User: A lone histidine sits among loops rich in arginine and lysine at this site on a bacterial restriction endonuclease subunit S.

The target is: KKGGGGVLRFKLSSDDFYISIGKRVLNKELTEYGIPVYSANVFEPFGFIDKDILQDFSKPSVIWGIDGDWMVNSIPQNVPFYPTDHIGVIRLNTDKINYRYLAYKLQKEGEHEGFSRSYRASINQIKKISISVPSIDKQNEAIKRIEEFESKISLEKEKIFKIQEEIKKVLIEKLN

The starting minibinder, 64 residues long, is: MTAEEKQKNFEEWLKDEGPNYKEFMDEAIAEGMTLEEADAEYREDSPSEEDGEFQLLYDLYINQ

How does the binder change D45Q, in helix 2, fare?

Expert: Every structure and outcome here is a computed prediction of binding, not a measurement. D45Q leaves the modelled interface about level, so the start remains the running best. Binder Asp45 forms a salt bridge with target Arg24. Glutamine gives that up but hydrogen-bonds to target Asn27 and the Val25 backbone, which may compensate.

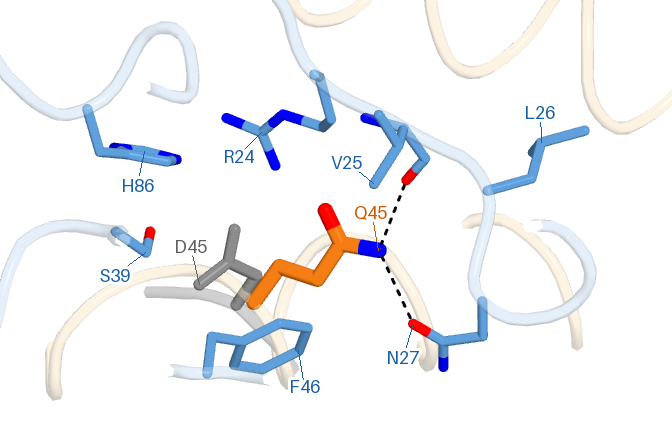
D45Q is shown near target Arg24, Val25 and Asn27, with the old side chain gray, the new one orange and target residues blue. Each close-up shows one of several predicted models, with close polar atoms joined by dashes; the description keeps to bonds found in a majority of the models.

User: What about E12S/N20Q/S48N?

Expert: This mutant is a predicted loss. In binder helix 1, Asn20 rests against target Asp85, while binder Glu12 and loop residue Ser48 only graze the target. The mutant cannot be placed reliably, and no single change can be blamed.

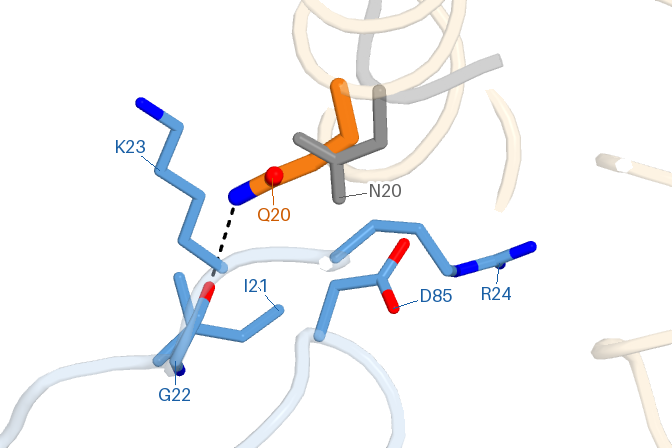
N20Q is shown near target Ile21, Arg24 and Asp85.

User: And P47K, in the loop after helix 2?

Expert: The modelled interface deteriorates sharply. Binder Pro47 nestles against target Ala40, Asp67 and Gly68. The mutant's pose is uncertain, but a long, flexible lysine probably replaces that compact ring poorly.

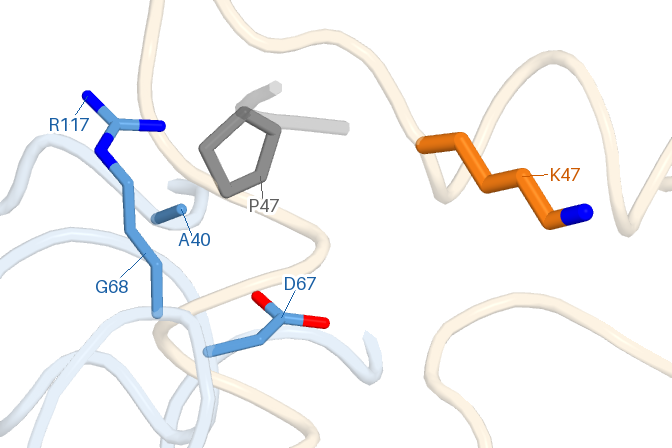
P47K is laid onto the earlier pose beside target Ala40, Asp67 and Gly68.

User: What does Y42D do in helix 2?

Expert: It is predicted to stabilize the complex and becomes the running best. Binder Tyr42 lies against target Arg24 and hydrogen-bonds to it. Aspartate keeps the contact and forms a salt bridge, so charge pairing may explain the gain.

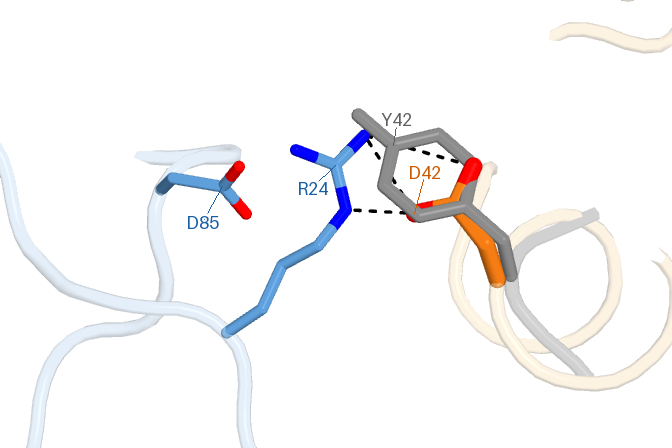
Y42D is shown with target Arg24 and Asp85.

User: With Y42D carried forward, how does E17L in helix 1 fare?

Expert: The modelled interface deteriorates. Binder Glu17 pairs with target Arg24, although it also lies near the like charge of target Asp85. Leucine yields no dependable pose; losing the attraction may outweigh removing the repulsion in this background.

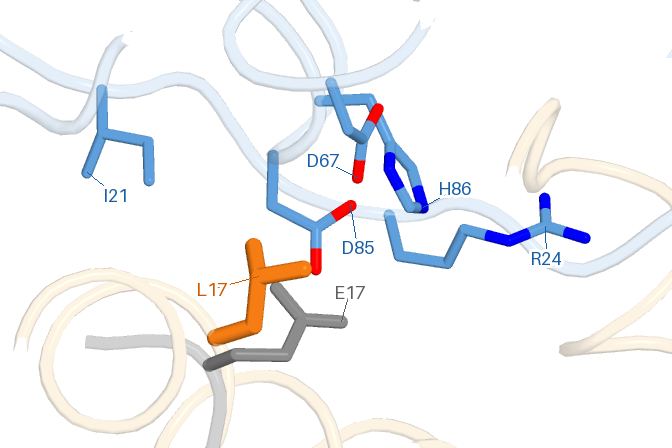
E17L is shown near target Arg24 and Asp85.

User: What about E23L/F24M/E41Y, spanning helices 1 and 2?

Expert: Together they are predicted to destabilize the complex. In the running best, binder Glu23 pairs with target Lys23, binder Phe24 leans on target Arg24 and Leu26, and binder Glu41 meets target Leu26 and Asn27. The mutant's placement is too uncertain to show which contacts survive.

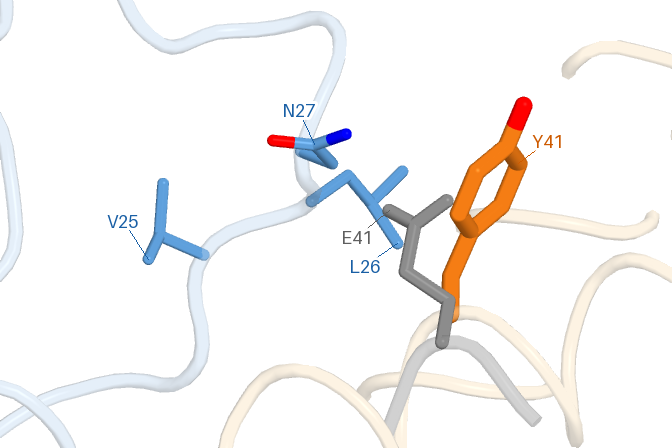
E41Y, from the combined mutant, is shown with target Leu26 and Asn27.

User: And E41Y alone?

Expert: That is a large predicted loss, again without a trustworthy pose. Binder Glu41 hydrogen-bonds to the backbone of target Asn27, an arrangement that a bulky aromatic ring may be unable to preserve.

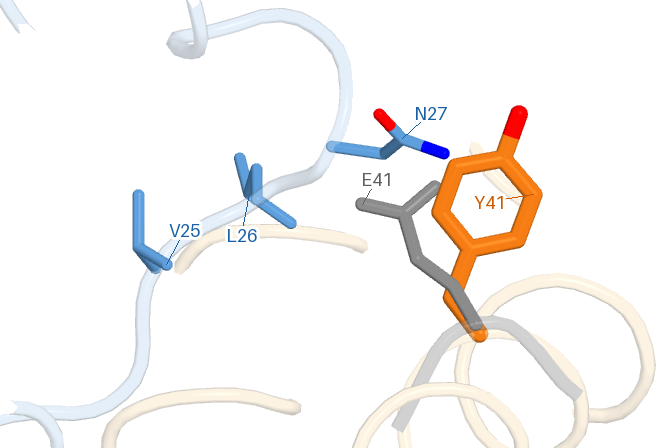
E41Y is shown beside target Val25, Leu26 and Asn27.

User: How about N20L in helix 1?

Expert: The modelled interface holds steady, and the change is not kept. Like binder Asn20, leucine touches target Asp85, and it also reaches target Ile21. Binder Glu41 meanwhile loses contact with target Leu26, possibly offsetting that.

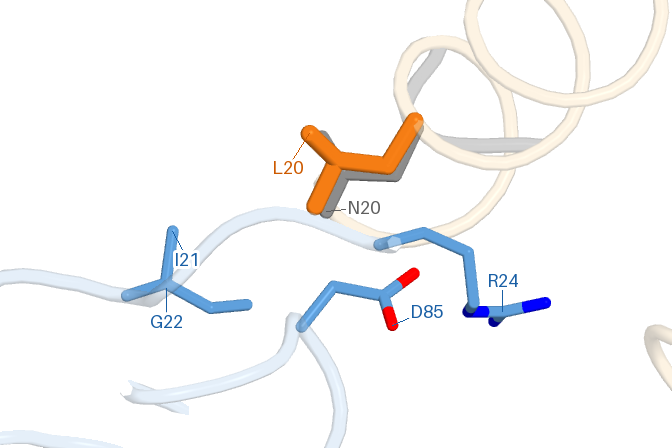
N20L is shown with target Ile21 and Asp85.

User: What happens with E12R in the same helix?

Expert: It is predicted to destabilize the complex severely. Binder Glu12 only brushes target Ser122, Asn124 and Gln125, and the mutant has no reliable placement, so contacts do not explain this. Added positive charge near target Lys128 is one possibility.

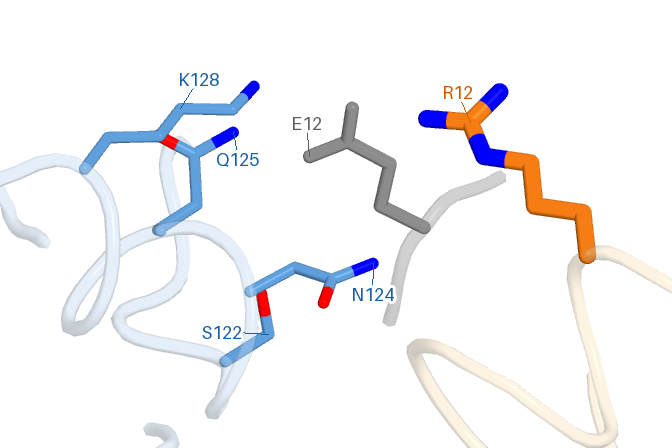
E12R is laid onto the earlier pose near target Asn124, Gln125 and Lys128.

User: And N9Q, a turn earlier?

Expert: The predicted loss is large. Binder Asn9 fits against target Tyr119 and Arg120 and hydrogen-bonds to the latter's backbone. The new pose is unresolved, but glutamine's extra methylene may push the amide out of position.

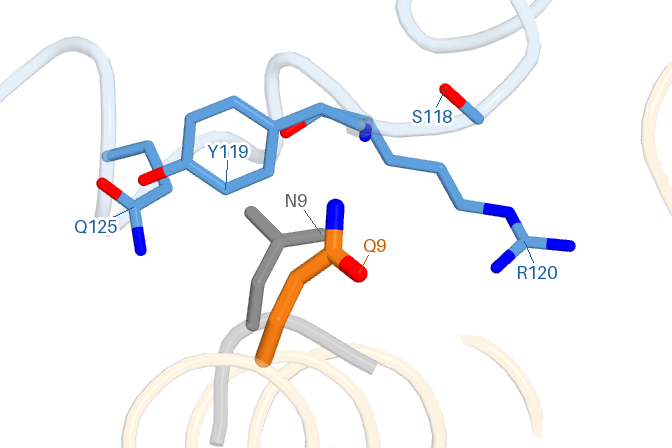
N9Q is shown with target Tyr119 and Arg120.

User: What about N9V/D16M/E31Y, all in helix 1?

Expert: The modelled interface deteriorates greatly, leaving no credible pose. The binder gives up the Asn9 amide, Asp16's faint contact with target Ile123, and Glu31's salt bridge to target Lys128. Their contributions cannot be separated.

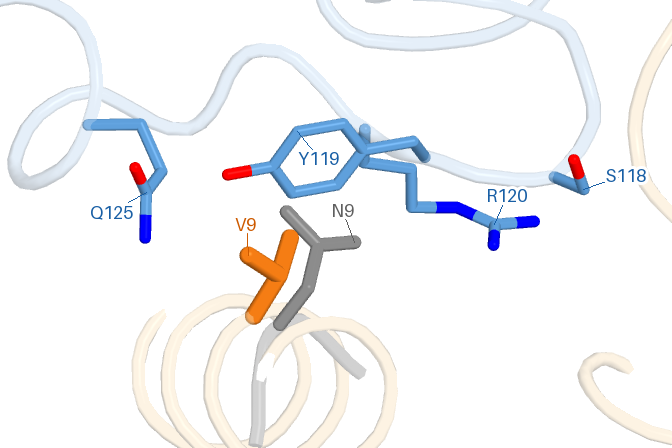
N9V is shown near target Ser118, Tyr119 and Arg120.

User: How does D45F fare?

Expert: It brings a predicted loss. Binder Asp45 now hydrogen-bonds to target Ser39 and touches target Phe46 and His86. Phenylalanine settles against target Val25, Phe46 and Thr84, but binder Pro47 loses target Asp67 and Gly68, suggesting that the ring displaces the neighboring loop.

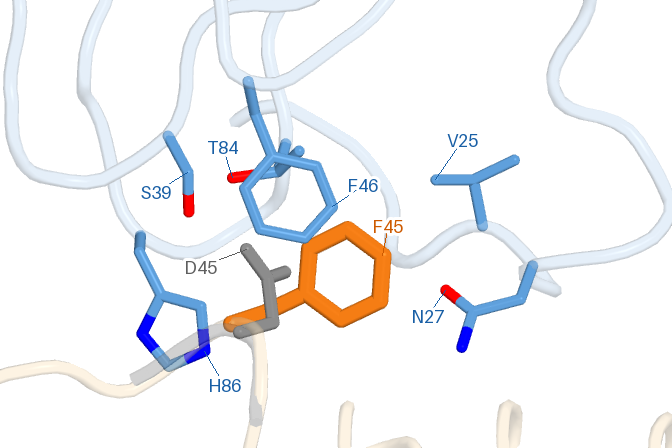
D45F is shown among target Val25, Ser39, Phe46 and Thr84.

User: And the combination N9D/E23R/D45F?

Expert: It is predicted to destabilize the complex strongly, and its pose is uncertain. Beyond D45F, it charges binder position 9 and replaces the acidic partner of target Lys23 with a positive residue. Either could add to the damage.

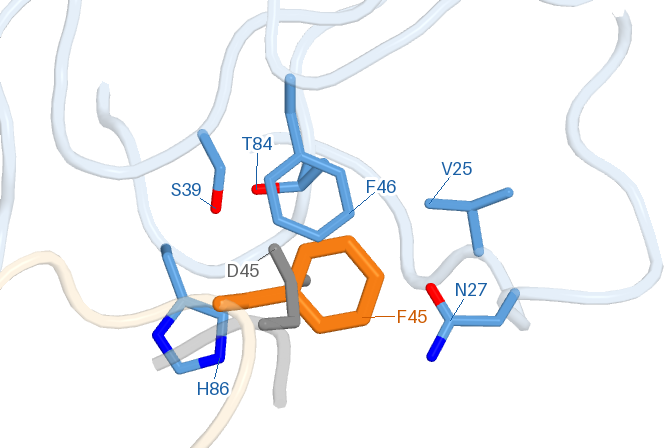
D45F, from the combined mutant, is shown near target Ser39, Phe46 and His86.

User: What does F24R do in helix 1?

Expert: The modelled interface deteriorates. Binder Phe24 lies across target Arg24 and Leu26. No firm pose emerges for the mutant, but arginine plausibly sacrifices hydrophobic contact while bringing like charges together.

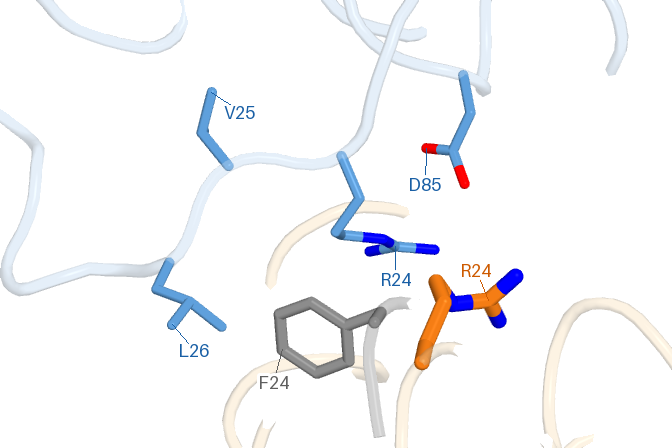
F24R is shown with target Arg24, Val25 and Leu26.

User: What about E53D, in helix 3?

Expert: The modelled interface improves, making Y42D/E53D the running best. The shorter acid keeps the salt bridge to target Arg120. Elsewhere, binder Lys6, Asp16 and Glu17 gain contacts with target Ser118, Asn124 and Ile21, respectively, so the benefit may come from reseating helix 1.

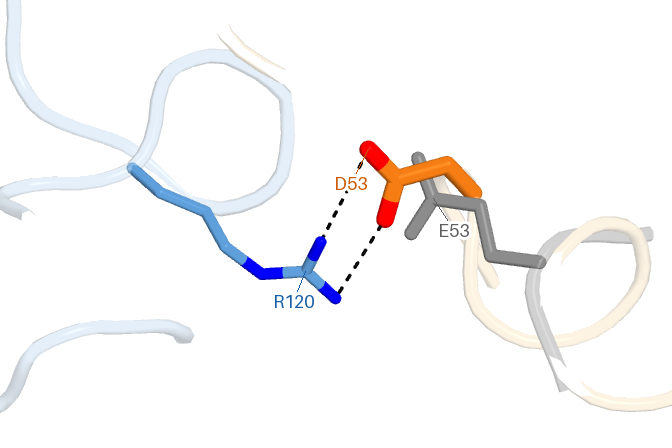
E53D is shown with target Arg120.

User: How does E17L fare on that background?

Expert: It is a large predicted loss. Binder Glu17 now sits against target Ile21 and Ser122 and hydrogen-bonds to the Ile123 backbone. Leucine instead meets target Asp85, and the new contacts of binder Lys6 and Asp16 disappear, suggesting another shift of the helix.

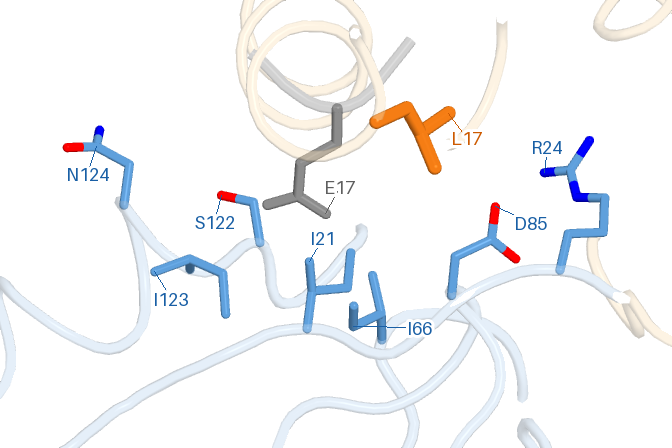
E17L is shown near target Ile21, Asp85, Ser122 and Ile123.

User: And E17L/E41Q/D42Y?

Expert: This mutant is a predicted gain and becomes the running best. Binder Leu17 loses the glutamate's contacts and only skims the target. Binder Gln41 keeps the bond to target Asn27's backbone and adds one from its own backbone to target Arg24. Restored binder Tyr42 trades a salt bridge with target Arg24 and bonds to target His86 for packing against target Arg24 and Asp85, with a hydrogen bond to the latter. Since E17L alone is a predicted loss and Y42D an earlier gain, the changes probably depend on one another, and none earns the credit alone.

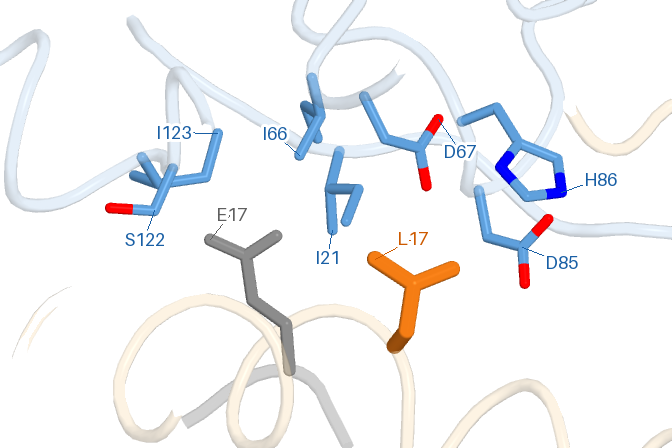
E17L, from the combined mutant, is shown near target Ile66, Asp67, Asp85 and His86.

User: Which design comes out best overall?

Expert: That last mutant, a large predicted gain over the start. It carries E17L/E41Q/E53D, with position 42 back to tyrosine.

Its sequence is: MTAEEKQKNFEEWLKDLGPNYKEFMDEAIAEGMTLEEADAQYREDSPSEEDGDFQLLYDLYINQ

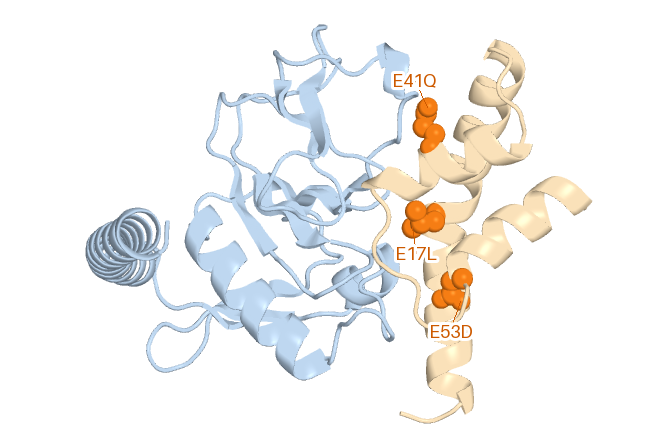
The final complex is shown with the target pale blue, the binder pale orange and the side chains of E17L/E41Q/E53D as orange spheres.

User: What does this target want from a binder?

Expert: The predictions favor acids facing the target's basic residues: binder Glu23 and Glu27 at target Lys23, binder Glu31 at target Lys28, binder Asp45 at target Arg24, and the short binder Asp53 at target Arg120. Not every pair looks essential, since glutamine is tolerated at binder position 45.

They also favor a close fit, with the small amide of binder Asn9 at the target Arg120 backbone, binder Phe24 over target Arg24 and Leu26, and binder Pro47 against target Ala40, Asp67 and Gly68. Binder position 41 suits glutamate or glutamine beside target Asn27, while position 42 takes aspartate or tyrosine beside target Arg24, depending on context.

On the binder, the predictions argue against positive side chains at 12, 24 and 47, aromatic rings at 41 and 45, and a longer amide at 9. Leucine at 17 is favored only alongside Gln41 and Tyr42, so those positions are best judged together.